Side-chain changes in a minibinder against a glutamine cyclotransferase

A tryptophan in a loop near the end of the target chain marked one edge of this site, which ran from there across a set of strands and neighbouring charged loops. The target was glutamine cyclotransferase from Methylobacterium, possibly a single domain of it, and the binder was a helical protein of 94 residues.

Target sequence: MEKLSVPTSAYLLDILVEDPDTIWICGRNGTLLRGNARQGFTAIPCDDGPTFSTLTRFDGRIYLSSISNPRGVFVHDGRTVRQVASGLRRDLADVHTVDAVEGALWAVGSRDVARFDGTAWERIKIPKWSD

Starting binder: HKFTPEQFDEAQKYFAQLLYFLIRAGAHELLTEYMEAMAKAKGPLHFLQLLMIFARRLKAKIRAEGGNPHVSEEQIDELVEAVQKLYDEVEAQN

Structure prediction before any mutation:
Amino acid sequence: MEKLSVPTSAYLLDILVEDPDTIWICGRNGTLLRGNARQGFTAIPCDDGPTFSTLTRFDGRIYLSSISNPRGVFVHDGRTVRQVASGLRRDLADVHTVDAVEGALWAVGSRDVARFDGTAWERIKIPKWSD
Amino acid sequence: HKFTPEQFDEAQKYFAQLLYFLIRAGAHELLTEYMEAMAKAKGPLHFLQLLMIFARRLKAKIRAEGGNPHVSEEQIDELVEAVQKLYDEVEAQN
């Protein structure tokens, strides 16, 4: 990948290349950029300044993982960036990676694993075997 | 055999780590097989054995494909070594 010129000095953490004209970049200080090498990049506004460690496209939206407060999964719907409310008993906080695989969005942390099928989130834990 | 709470936490970490490797490597069929197998694990030692089996299957897949830009064989070896150590610890408890 060639070195890209971007409108920020914030530390950048991930890139998603959808095609040569559509590139997304995320990073520290609530950074989410859209653009390409020829035309440059513009910033998508985000409140609170989370550190976005990864991003991916799922079901027409951009999803991001935040490794700083507020931690969890974020979504960009074409206008803003907002934290996802998972509906799980404890919301998602241990997430360093989001990725779309085979029709599902995976949110993976150091110990927490969750999967979103487009309708609902499911937390995945290893089994507990009874005595 | 049972996991102590600390061992359970460690096993969950290794489970999540291999899942991460499978995702990053684009190993989608193997990811599905991994999830199915781990849900059917019969106990702590079987679970850790399956974890190492699937880690080695990913390593073989990466090697057959001439490498992977996101997941190295060395990272997989380190995971297998760590899981083997936990396996031996749990096995020795009985």

Every structure and binding outcome here came from computation, with nothing measured in an experiment. Each candidate was made from the best design so far, called the working design, and compared with it. Mutations always refer to the binder.

The first candidate, K13T, replaced a helix 1 lysine lying against the like-charged target R111. Placed in the working design, it left predicted binding about where it was and was not kept. Threonine only grazed target S110 and R111, so any relief of repulsion may have been offset by lost packing.

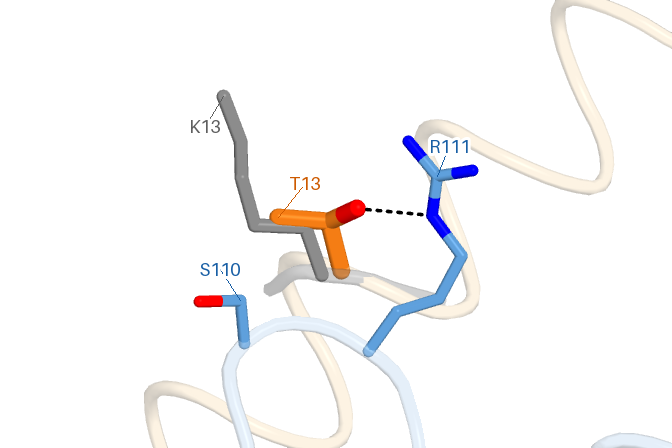
K13T beside target S110 and R111, with the old side chain gray, the new one orange and target residues blue. Each close-up shows one of several predicted models, with close polar atoms joined by dashes; the text follows the consensus of the predictions, so the two can differ.

Q12N+A41L changed two hydrogen-bonding residues. Binder Q12 bonded to the backbone of target R111 and I126, and the backbone of binder A41 to target W129. Should the pair be adopted, the prediction ran, the target would be held far more weakly. No reliable binding pose emerged, and the pair was dropped with neither mutation singled out.

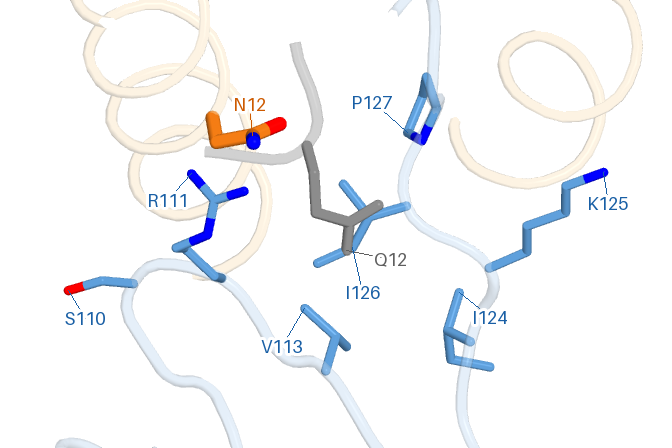
Q12N among target residues including R111, K125 and I126.

In A16I+Q49E, the old alanine rested on target R111, while the helix 3 glutamine had no lasting target contact. The pair was evaluated for binding, and the computed call was neutral, so it was set aside. Isoleucine reached target R111, D112 and V113, but binder Q12 and K13 lost contacts, perhaps cancelling the gain.

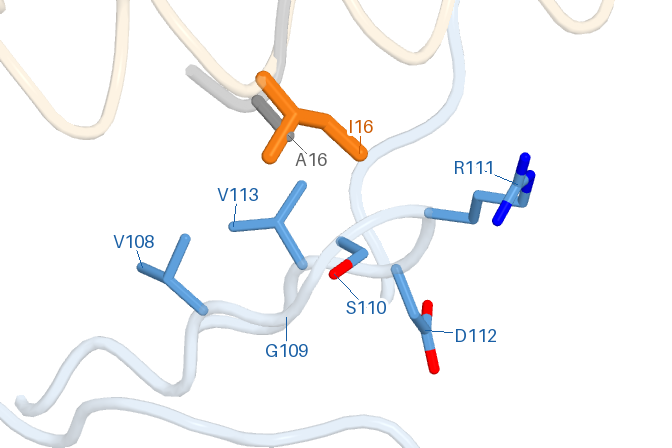
A16I facing the target stretch from V108 to V113.

F8E replaced a helix 1 phenylalanine lying against target I126 and K128. Its predicted effect on binding was favorable, and it entered the working design. Glutamate still touched I126 and formed a salt bridge with K128, suggesting that an acid suited this lysine better than a ring did. Among other shifts, binder H28 gained a hydrogen bond to target D99.

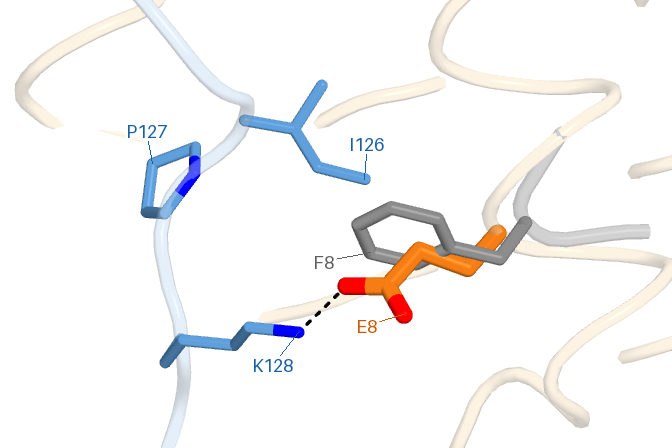
F8E with target I126, P127 and K128.

L19R+I23V altered a leucine seated on target W106, V108 and V113 and an isoleucine touching target T97 and D99. The pair was expected to weaken the complex greatly and was discarded. The binder could not be placed with confidence. Burying a charge in a hydrophobic patch was a plausible cause, though L19R was never tried alone.

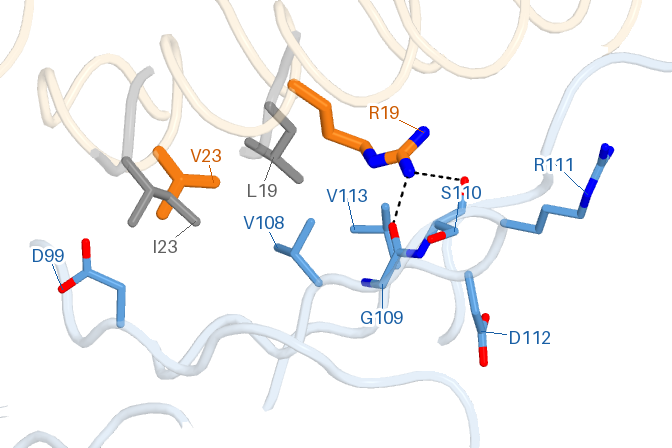
L19R+I23V near target D99, V108 and V113.

Q12E put an acid in place of the glutamine then hydrogen-bonded to the backbone of target R111, I124 and I126. The variant showed sharply reduced binding in the prediction and was not kept. Glutamate made a salt bridge with target K125 but retained only the backbone bond to I126. Unlike an amide, a carboxylate cannot donate hydrogen bonds, and it probably sat poorly near backbone carbonyls.

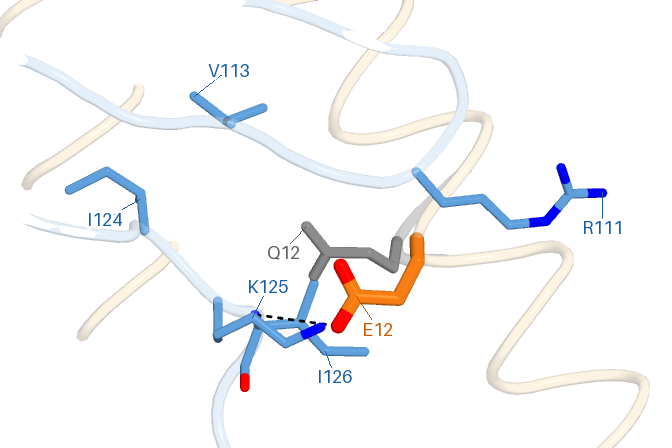
Q12E beside target R111, I124, K125 and I126.

G43I added a side chain to a loop glycine that just brushed target W129. In the working design it shifted predicted binding very unfavorably, and it was rejected. There was no dependable pose to inspect, but the loop may have needed a backbone shape that glycine adopts easily and isoleucine resists.

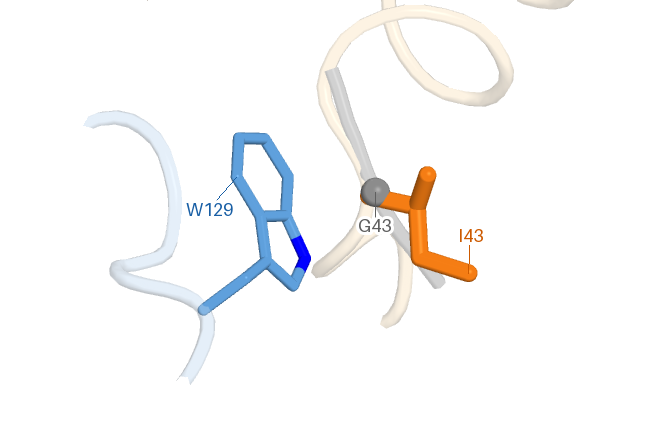
G43I laid onto the earlier design's pose, beside target W129.

L31F enlarged a helix 2 residue resting on target V101 and W106. With this mutation, the target was predicted to be held more tightly, and it was carried forward. Phenylalanine kept both partners, and binder I23 gained contact with target V108. The ring probably covered this hydrophobic surface more fully.

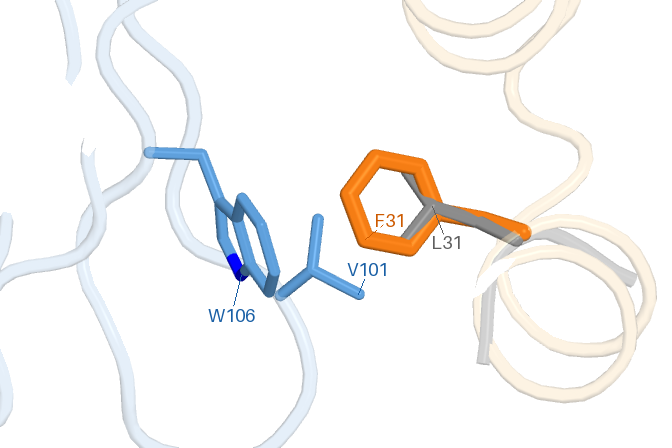
L31F against target V101 and W106.

Q12D returned to the glutamine bonded to the backbone of target R111 and I126. The computed call on binding was unfavorable, so glutamine stayed. Aspartate paired with target K125 and touched I126 but made neither backbone bond. As with glutamate, the salt bridge apparently did not repay the cost of an acid here.

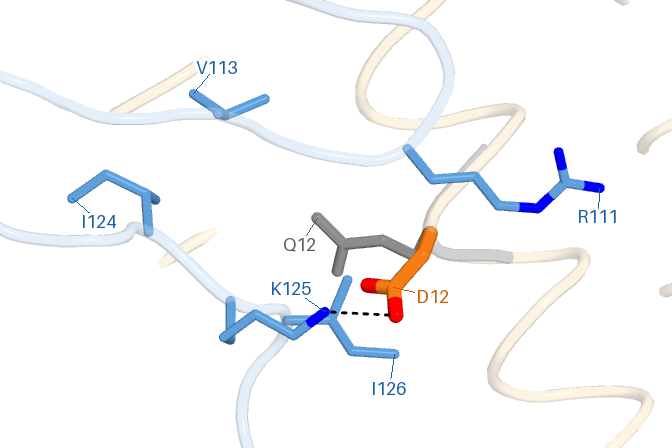
Q12D with target R111, K125 and I126.

T32V+K42F changed a helix 2 threonine that skimmed target V101 and E102 and a loop lysine at the fringe of target W129. The modelled effect on binding was strongly unfavorable, and neither was retained. No trustworthy pose resulted, and the faint original contacts did not explain the loss.

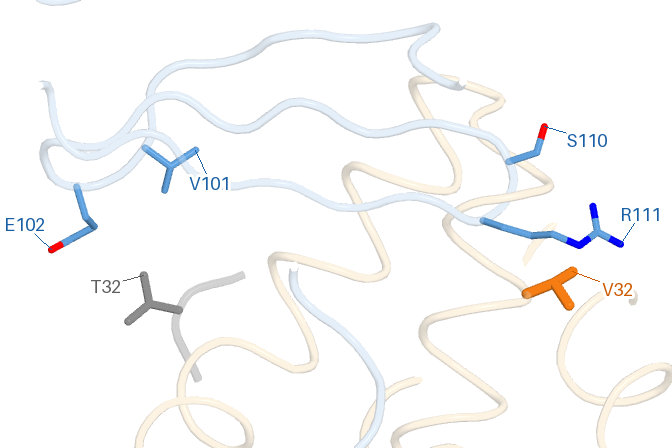
T32V overlaid on the earlier design's pose, with target V101, E102, S110 and R111.

F15Y+G43Y added a hydroxyl to the ring lying on target V113, I124 and I126, and replaced the glycine near target W129. The pair was expected to weaken the complex severely and was dropped. The binder's placement was uncertain. Losing glycine could have sufficed, as G43I suggested, so the effect of F15Y remained unknown.

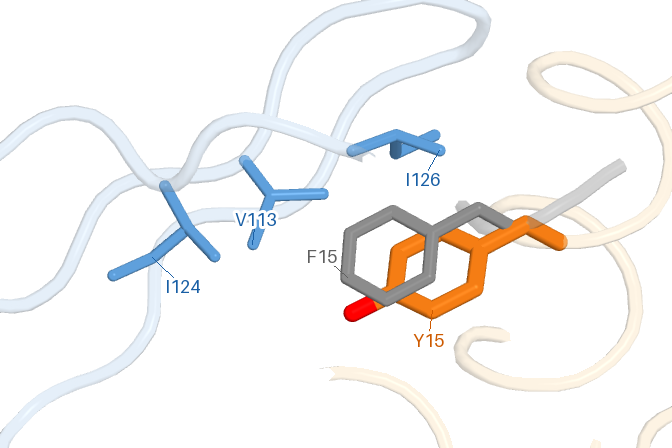
F15Y beside target V113, I124 and I126.

K13F put a ring in place of the lysine next to target R111. The variant showed essentially unchanged predicted binding and was not adopted. Phenylalanine lay against target S110 and R111, while binder I23 lost touch with target V108. Together with K13T, this suggested that the like-charge pairing mattered little.

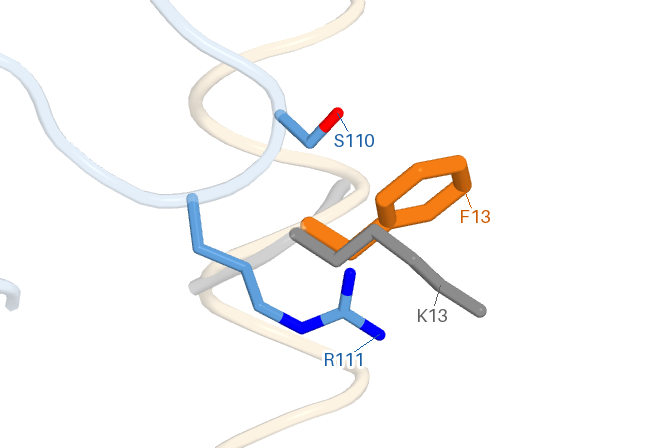
K13F next to target S110 and R111.

H28I replaced a helix 2 histidine that hydrogen-bonded to target D99 and touched V101. Placed in the working design, it left computed binding roughly where it was, so histidine remained. Isoleucine met target V101 and E102, while a few helix 1 contacts lapsed. The new packing may have made up for the lost bond.

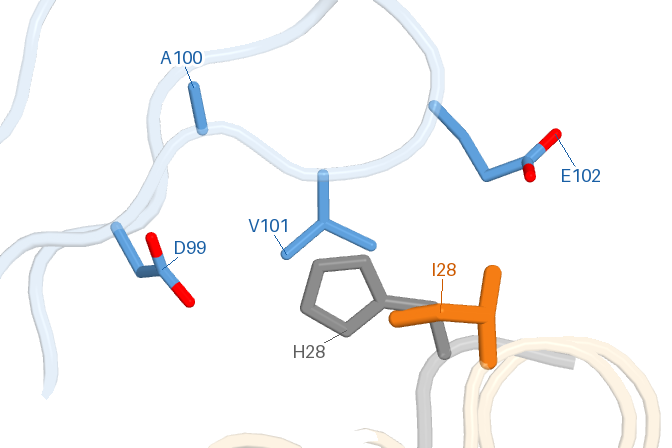
H28I along target D99, A100, V101 and E102.

I23L+M38F changed the isoleucine on target T97, D99 and V108 and a helix 2 methionine that scarcely reached target P127. With both adopted, the target was predicted to be held more tightly, and this became the working design. Leucine kept the same partners, while phenylalanine spread across target I124, I126 and P127. Binder R24 gained contact with target T54, and binder F47 lost target P127. The ring's added packing was a likely contributor, but no variant separated the two mutations.

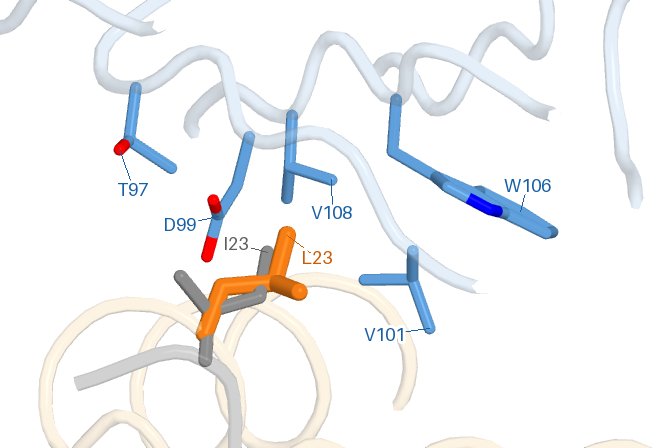
I23L among target T97, D99, V101, W106 and V108.

K42V altered only the loop lysine that grazed target W129. The computed call on binding was strongly unfavorable, and lysine stayed. No convincing pose was found. Since both candidates lacking this lysine fared badly, it may have supported the loop's shape, something its slight target contact could not reveal.

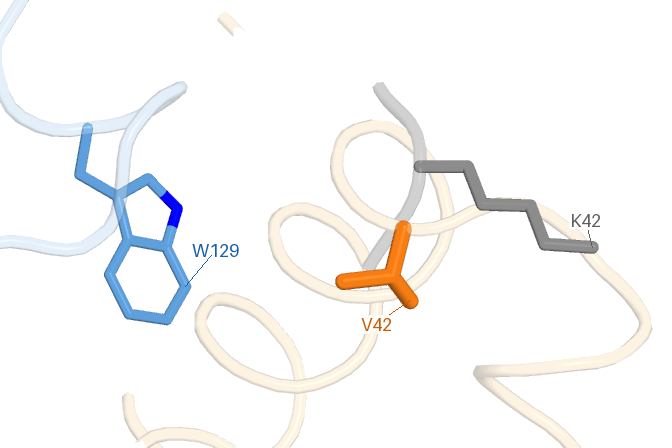
K42V near target W129.

Q12M offered a nonpolar side chain where glutamine bonded to the backbone of target R111 and I126. Its predicted effect on binding was about null, and it was not carried forward. Methionine lay against target R111, D112, V113 and I126, and binder R24 gained a salt bridge with target D14. A long, uncharged side chain could apparently trade the hydrogen bonds for packing.

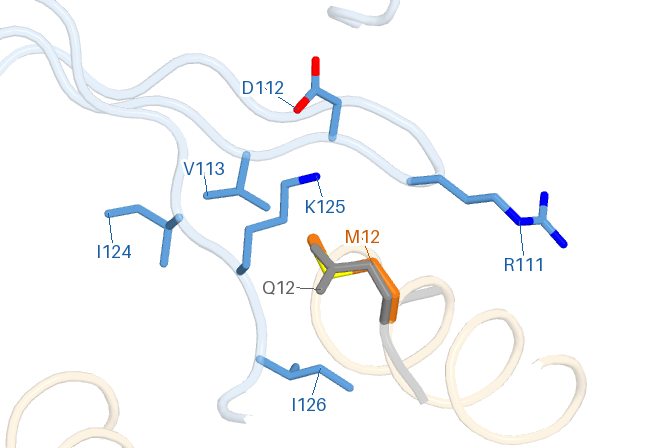
Q12M among target residues including R111, D112, V113 and I126.

The best design of the series carried F8E+I23L+L31F+M38F. It ranked far above the start in predicted binding, and its interface was modelled with confidence.

Final binder: HKFTPEQEDEAQKYFAQLLYFLLRAGAHELFTEYMEAFAKAKGPLHFLQLLMIFARRLKAKIRAEGGNPHVSEEQIDELVEAVQKLYDEVEAQN

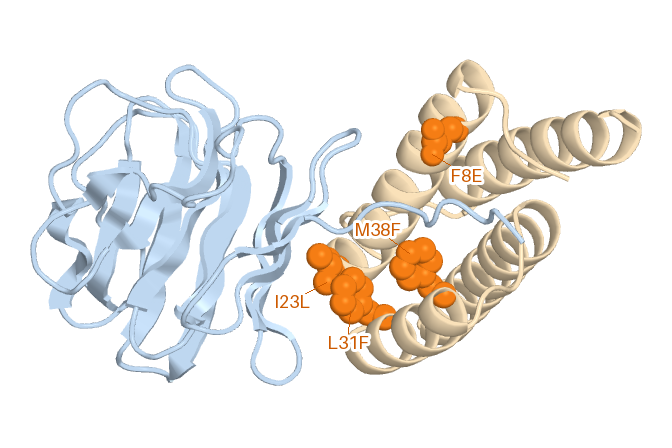
The whole final complex, with the target pale blue, the binder pale orange and side chains that differ from the start as orange spheres.

Taken together, the predictions favored a broad hydrophobic face on the binder. F15 and L19 covered target V108, V113, I124 and I126 between them, and a ring at binder position 31 did better than leucine on target V101 and W106. Binder L23 and F38 were favored as a pair. Polar partners bordered this face: an acid at position 8 suited target K128, and binder D9, never varied, paired with target R111. Position 12 did best with a long, neutral side chain, glutamine or methionine, while positions 13 and 28 tolerated the replacements tried.

The predictions also favored preserving binder K42 and G43, in the loop beside which binder F3, A41, P44 and F47 gathered around target W129. They argued against acids at position 12, even with a salt bridge on offer, against bulky hydrophobic replacements in that loop and, less certainly, against a charge at position 19.